Designing a nanobody against a Sel1 repeat protein

The target is a Sel1 repeat family protein from Gammaproteobacteria, possibly a single domain of a larger chain. The site lies mostly on its helices and takes in a few loop residues. The binder is a 113-residue nanobody with three binding loops, CDR1, CDR2 and CDR3. All structures and binding effects described here are computed, not measured.

Target sequence: MSAADEMTLRSGVNAFESKQFATAMQLLSPLAEQGNAEAQYRVAIMHQNGLIGSADLQRAATMMQRAADQNHPLAQHGIGFMYMEGEGVRQDITQAIEWFEKAATQGLTGSLTTLGMIYQEGKGVPIDEAKAKAYYQQAGFEM

Starting nanobody: QVQLQESGGGLVQAGGSLRLSCAASGNRYGLYEIGWYRQAPGKEREFVAAIYAPGLTKYADSVKGRFTISRDNAKNTVYLQMNSLKPEDTAVYYCASLASFYWGQGTQVTVSS

Predicted complex (target, then binder):
């Protein structure tokens, strides 16, 4: 990634975190199209939540998936959530679990607790209290 | 459009209490993972507390025993009950959707000595 692209990424991320979403999209969208995973993730969030206008869940899922394929941990959690809820993709709990597990191997507490909830409540799978407890323990909770 | 709105900040004497609220509008998946962070002038934003599915909580060491995070799913709201407040708790407090990495506008908490 060039020095100019690094500066553009930093500016786009700063704009995003300052809630200047139109500016963030202008700066991040070209980097996302070029394959930058962080830019893809933040573009996905802006489409998912309608931060620059109406939500575009299909575009959000496309960008979230691209970032997740590059092992971006929050994007792996994000695409897992989108499969679990059927947002921008057809609902698929098997895919959701697979993506949450990938994010979980990277230490995301939220992915572990979500996996625990899936098995504790039997969300598209049979209830499995032992598996739920194992996920919660891996997240650092006494279950 | 998803929005997080903090409220409940204010000025309080040391030893006092405040309850902050984080109301989520626009979508329900902001309820799975909400965190509270704070930022004092000239300092980095720091973690305060988080609530995860299915209601599991974590706290920064500096607030354990004094602060309690809770969630009311019917009201789409997460609360931060802050007791035994100290001047070092003075900061702008932000709630955030941890899964979507975005923040509310913040609410000022000022603890006088």
């Amino acid at each position: 990634m060039s020095a100019a692209d690094e500066m553009t990424l930093r500016s786009g991320v700063n704009a995003f975190e300052s809630k200047q979403f139109a500016t963030a999209m202008q700066l991040l969208s070209p980097l996302a199209e070029q394959g930058n995973a962080e830019a893809q993730y933040r573009v996905a969030i802006m489409h998912q939540n309608g931060l620059i206008g109406s939500a575009d869940l299909q575009r959000a899922a496309t960008m979230m998936q691209r970032a997740a394929d590059q092992n971006h941990p929050l994007a792996q959690h994000g695409i897992g959530f989108m499969y679990m809820e059927g947002e921008g993709v057809r609902q698929d709990i098997t895919q959701a679990i697979e993506w949450f597990e990938k994010a979980a191997t990277q230490g995301l507490t939220g992915s572990l607790t979500t996996l625990g909830m899936i098995y504790q409540e039997g969300k598209g799978v049979p209830i499995d209290e032992a598996k739920a407890k194992a996920y919660y323990q891996q997240a650092g909770f006494e279950m | 459009q998803v929005q997080l709105q903090e409220s409940g900040g204010g000025l309080v004497q040391a030893g006092g209490s405040l309850r902050l609220s984080c109301a989520a509008s626009g979508n329900r998946y902001g309820l799975y993972e909400i965190g509270w962070y704070r930022q004092a002038p000239g300092k980095e934003r720091e973690f305060v507390a988080a609530i995860y599915a299915p209601g599991l909580t974590k706290y920064a060491d500096s607030v354990k025993g004094r602060f309690t995070i809770s969630r009311d799913n019917a009201k789409n709201t997460v609360y931060l009950q802050m007791n035994s407040l100290k001047p070092e708790d003075t900061a702008v407090y932000y709630c955030a959707s941890l899964a979507s990495f975005y923040w509310g506008q913040g609410t000022q908490v000022t603890v006088s000595s």

Numbering runs sequentially along each chain rather than following an antibody scheme. Every change is made in the binder, and each round is compared with the current lead, the best design up to that point.

What happens with R28W+L56F? In CDR1, R28 only grazes the target's E85, while L56 in CDR2 rests against the target's Y136 and F141. The pair is disfavored by the calculation and is dropped. W28 finds no lasting partner. F56 keeps the leucine's contacts and reaches the target's M143, but backbone-directed hydrogen bonds disappear elsewhere, from binder V2 to target N49 and from binder K58 to target A139. The bulkier side chains may disturb the fit, though either could be responsible.

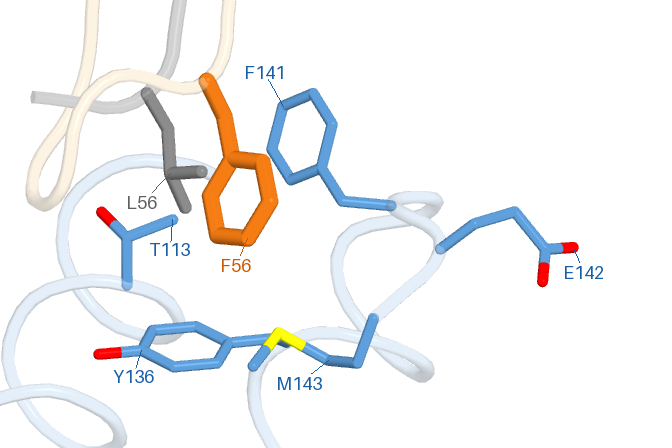
L56F beside target Y136, F141 and M143, with the old side chain in gray, the new one in orange and target residues in blue. Throughout, dashed lines are the polar contacts of just the one model drawn; the description keeps to bonds found in a majority of the models.

How does Y29R+A53L fare? Y29 in CDR1 lies against the target's Q48, F81 and E87 and hydrogen bonds to its N49, while A53 in CDR2 just brushes target T113 and M117. The result is a predicted gain, and this design becomes the current lead. R29 stays against Q48 and forms a salt bridge with E87. L53 packs against F81 and M117 and makes a backbone hydrogen bond to T113. A positive charge suits the glutamate and a larger nonpolar group suits the hydrophobic patch, so both plausibly help, but their shares are unknown.

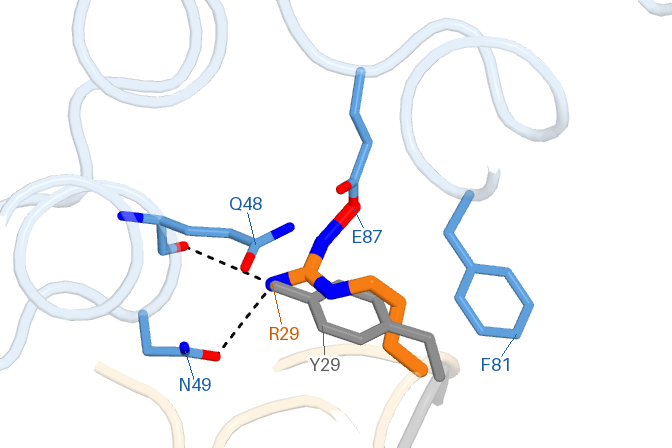
Y29R with target Q48, N49, F81 and E87.

Could E33N shorten a CDR1 side chain to advantage? E33 hydrogen bonds to the target's H77 and presses against both H77 and F81. The change is predicted to weaken binding, so E33 stays. N33 hardly reaches target H77 and G110, and the target's E85 loses its salt bridge with binder R28 and its hydrogen bond with binder Y32. The histidine probably needs the glutamate's reach, its charge, or both.

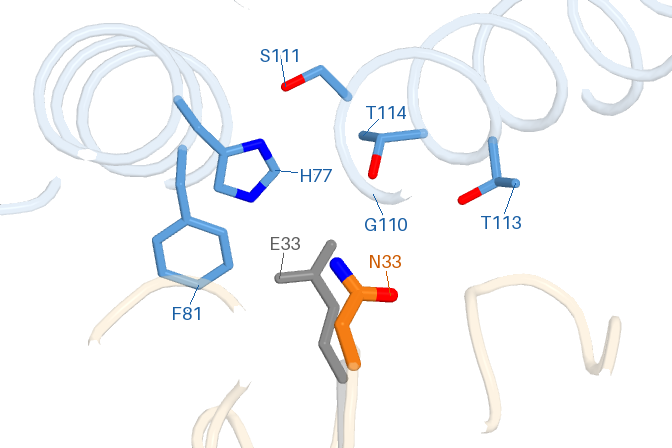
E33N among target H77, F81, G110 and T113.

What about Y52N in CDR2? The tyrosine lies across the target's T109, G110 and T113. This is a large predicted loss, and the lead stands. N52 touches target T113 and F141, the binder shifts its position, and binder E33 loses its hold on target H77. Glycine leaves an open surface that a flat ring can cover, and a small amide is probably a poor substitute.

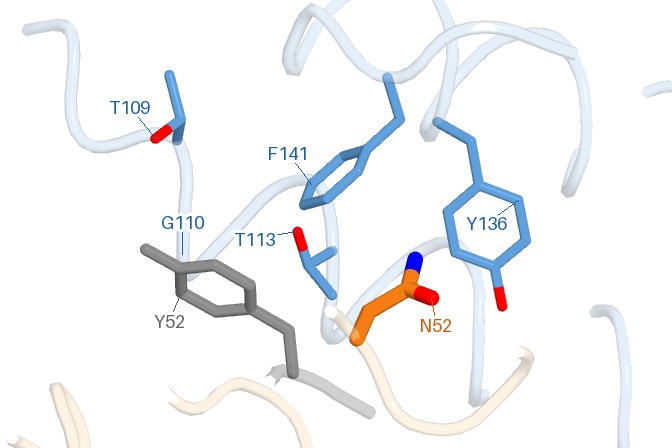
Y52N near target T109, G110, T113 and F141.

Does A99V make a difference in CDR3? A99 forms a backbone hydrogen bond with the target's Y41. The calculation finds essentially no difference, and the change is not kept. V99 preserves that bond and adds packing against target H77 and F81. There seems to be room for a valine, but extra contact does not automatically bring a predicted gain.

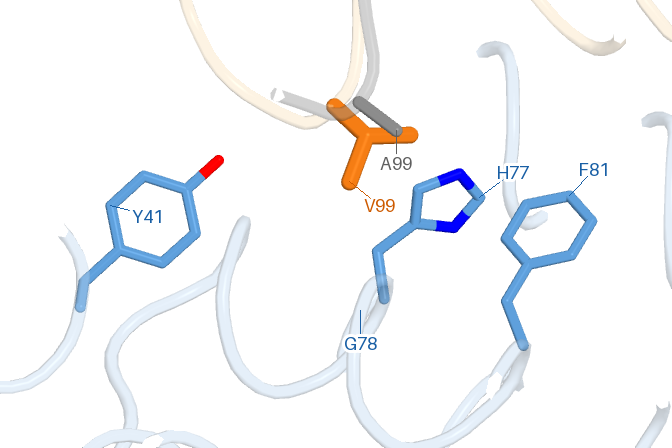
A99V with target Y41, H77 and F81.

And P54G+F101L? P54 in CDR2 sits against the target's M117 and Y136, and F101 in CDR3 against its L74. The combination is computed to be unfavorable and is set aside. G54 scarcely meets the proline's partners, whereas L101 keeps L74 and adds target Y41. Binder L53 loses its backbone hydrogen bond to target T113, and the bonds to target E85 go too. Glycine may loosen CDR2 as well as removing nonpolar surface, although the leucine could share the blame.

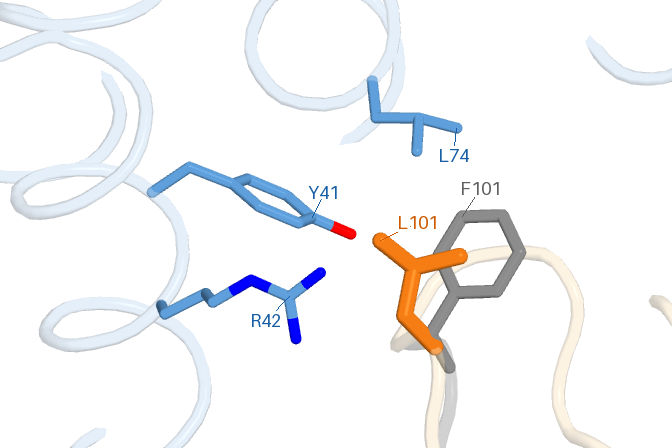
F101L beside target Y41, R42 and L74.

Where does R28H+L56I lead? In the current lead, R28 has a salt bridge with the target's E85, and L56 nestles against target T113, Y136 and F141. The calculation disfavors the pair, and neither change is kept. H28 offers E85 a hydrogen bond in place of the salt bridge. I56 has the same partners as leucine, but binder K58 lets go of target A139 and F141. A weaker charge pairing could explain the result, as could isoleucine's branching close to the backbone.

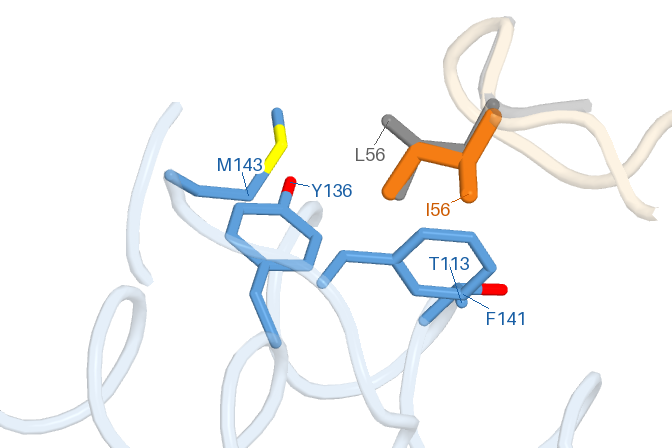
L56I with target T113, Y136, F141 and M143.

Can Y52H supply a ring to replace the tyrosine lying on target T109, G110 and T113? It is predicted to weaken binding greatly and is discarded. The calculation settles on no reliable pose, so there are no new contacts to read. Histidine is smaller and more polar in its ring, which suggests that aromatic character alone is not enough.

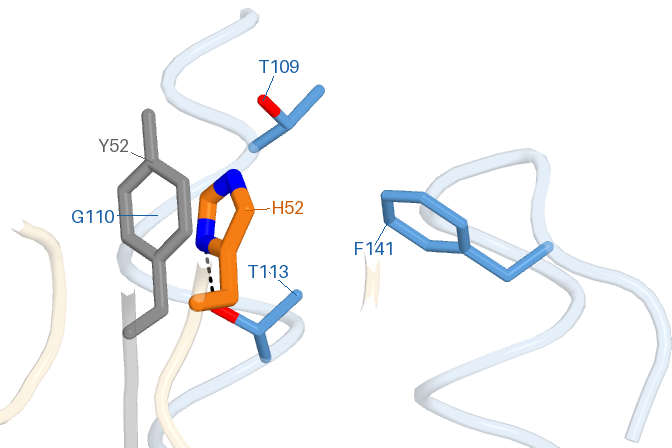
Y52H with target T109, G110, T113 and F141.

What if Y52F removes only the hydroxyl from that same tyrosine? Predicted binding stays about level, and the lead keeps Y52. F52 covers target T109, G110 and T113 just as before. The hydroxyl therefore seems dispensable, with the six-membered ring doing the work.

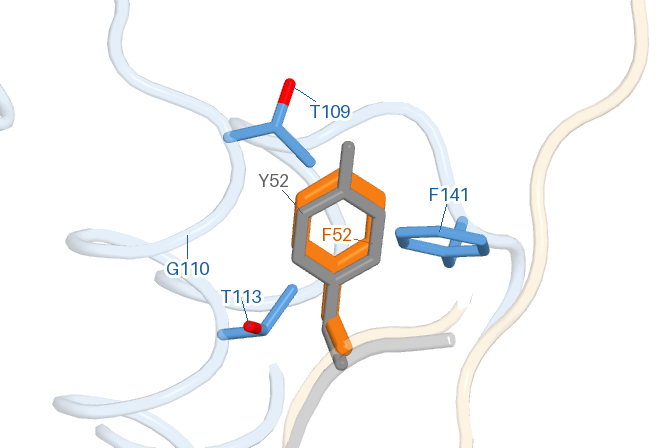
Y52F with target T109, G110, T113 and F141.

How does the interface take Y32W+L53K? Y32 in CDR1 packs against the target's F81 and E85 and hydrogen bonds to the latter. L53 contacts target F81 and M117, with a backbone hydrogen bond to T113. The pair is strongly disfavored by the calculation and goes no further. W32 and K53 each pack only against M117, giving up F81, and binder R28 loses its salt bridge to E85. Tryptophan may not fit the tyrosine's place, and lysine brings charge to a nonpolar patch. Either could account for the loss.

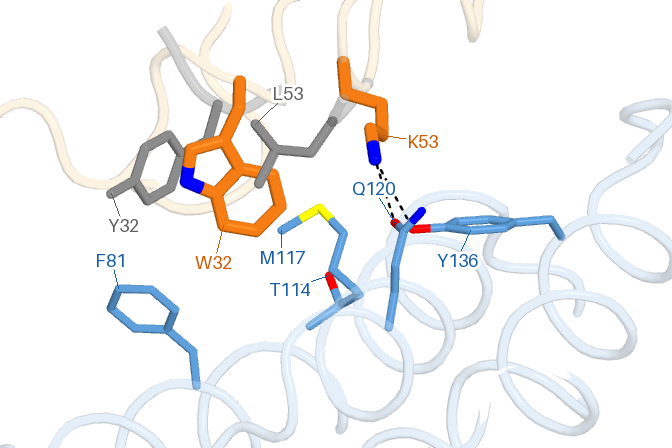
Y32W+L53K near target F81, T114, M117 and Y136, with the old binder laid onto the new pose.

Would Y52I serve on the surface that the tyrosine covers, target T109, G110 and T113? It gives a large predicted loss, so Y52 remains. The binder moves, and I52 lies against target T113, M117, Y136 and F141, away from T109 and G110. Binder Y32 also leaves target F81. Being hydrophobic is apparently insufficient. Taken together, the variants at position 52 point to a need for a broad, flat, largely nonpolar ring.

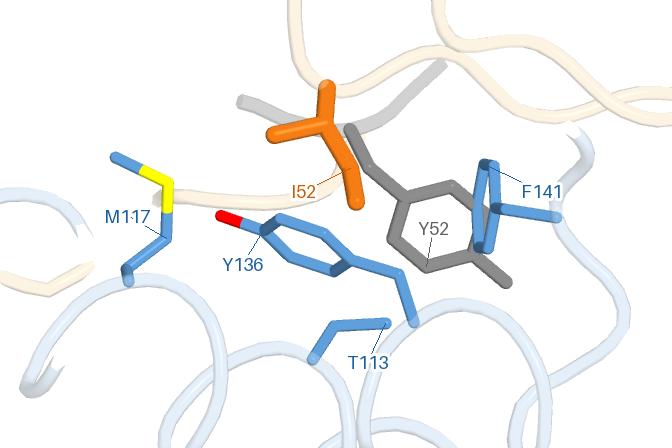
Y52I near target T113, M117, Y136 and F141, with the old binder laid onto the new pose.

What does G30I do, at a CDR1 position with no persistent target contact? It is computed to be favorable and enters the lead. I30 has no persistent contact either, although binder Y102 in CDR3 now packs against target L51. The contacts at position 30 do not explain the gain. Replacing a flexible glycine might steady the loop, but that is conjecture.

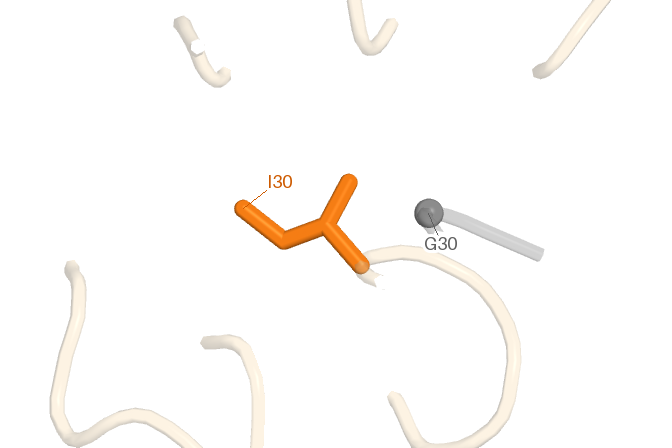
G30I, with no target residue near enough to be drawn.

What comes of I34M+A99V? I34 in CDR1 makes no regular contact with the target, and A99 has its backbone hydrogen bond to target Y41. The pair is predicted to strengthen binding, and both changes are carried forward. M34 also stays off the target, while V99 trades the hydrogen bond for packing against target F81. Binder R29, Y32 and E33 gain packing on target E87, E85 and G110 respectively, and binder S100 leaves target I45. Since A99V alone was neutral, M34 may be adjusting how the loops sit. That test preceded G30I, however, so the methionine cannot take sole credit.

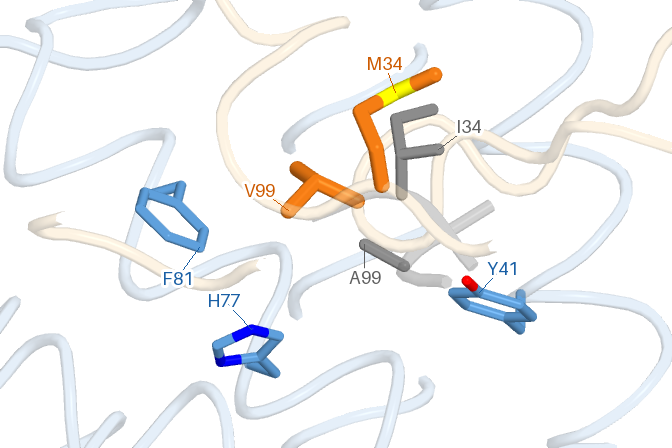
I34M+A99V with target Y41, H77 and F81.

Is R29Q+L56D an improvement? R29 lies along the target's Q48 and forms a salt bridge with its E87, while L56 packs against target T113, Y136 and F141. The pair is computed to be highly unfavorable, and the lead is unchanged. No dependable pose emerges. Glutamine cannot form the salt bridge, and aspartate would put a charge against aromatic rings, so both are reasonable suspects.

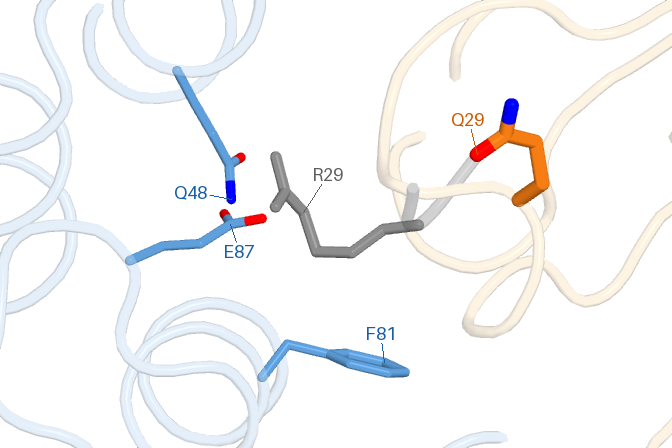
R29Q with target Q48, F81 and E87.

What follows from N27H, where the CDR1 asparagine only skims the target's N49? The predicted effect is about neutral, and N27 is retained. H27 packs against target E85 and binder R29 gains a hydrogen bond to N49, while binder F101 loses target L74. These exchanges may simply cancel.

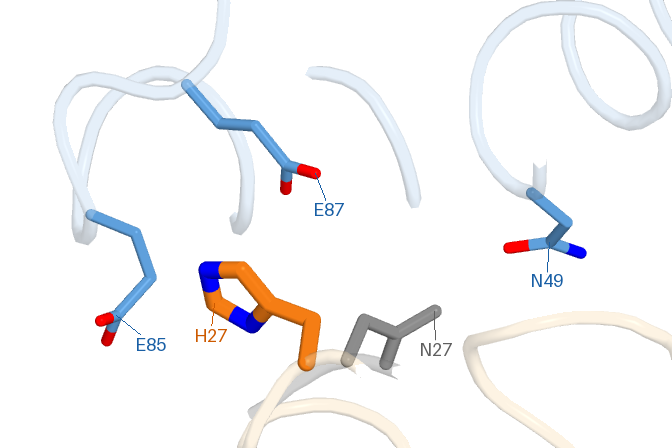
N27H near target N49, E85 and E87.

The best design overall carries Y29R+G30I+I34M+A53L+A99V. The calculation favors it by a wide margin over the start and models its interface with confidence.

Final nanobody: QVQLQESGGGLVQAGGSLRLSCAASGNRRILYEMGWYRQAPGKEREFVAAIYLPGLTKYADSVKGRFTISRDNAKNTVYLQMNSLKPEDTAVYYCASLVSFYWGQGTQVTVSS

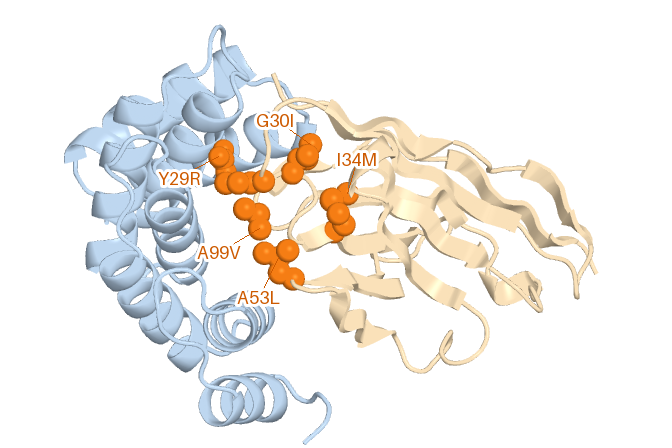
The whole final complex, with the target in pale blue, the binder in pale orange and the side chains that differ from the start as orange spheres.

For this target, the predictions most clearly favor tyrosine or phenylalanine at binder position 52, over target T109, G110 and T113, and glutamate at 33, reaching target H77. With less certainty, because the changes came in pairs, they favor arginines at 28 and 29 facing the acidic E85 and E87, tyrosine at 32 on F81 and E85, and nonpolar L53, P54 and L56 on the patch formed by F81, M117, Y136 and F141. In the final model, binder V99 also meets target F81, and binder F101 lies among target F16, Y41, R42, I45 and L74. Binder I30 and M34 belong to the favored design without steadily touching the target.

The predictions argue against small, polar or aliphatic replacements for the ring at 52 and against shortening E33 to asparagine. More tentatively, they discourage charges at 53 or 56, glycine at 54, tryptophan at 32 and giving up either CDR1 arginine.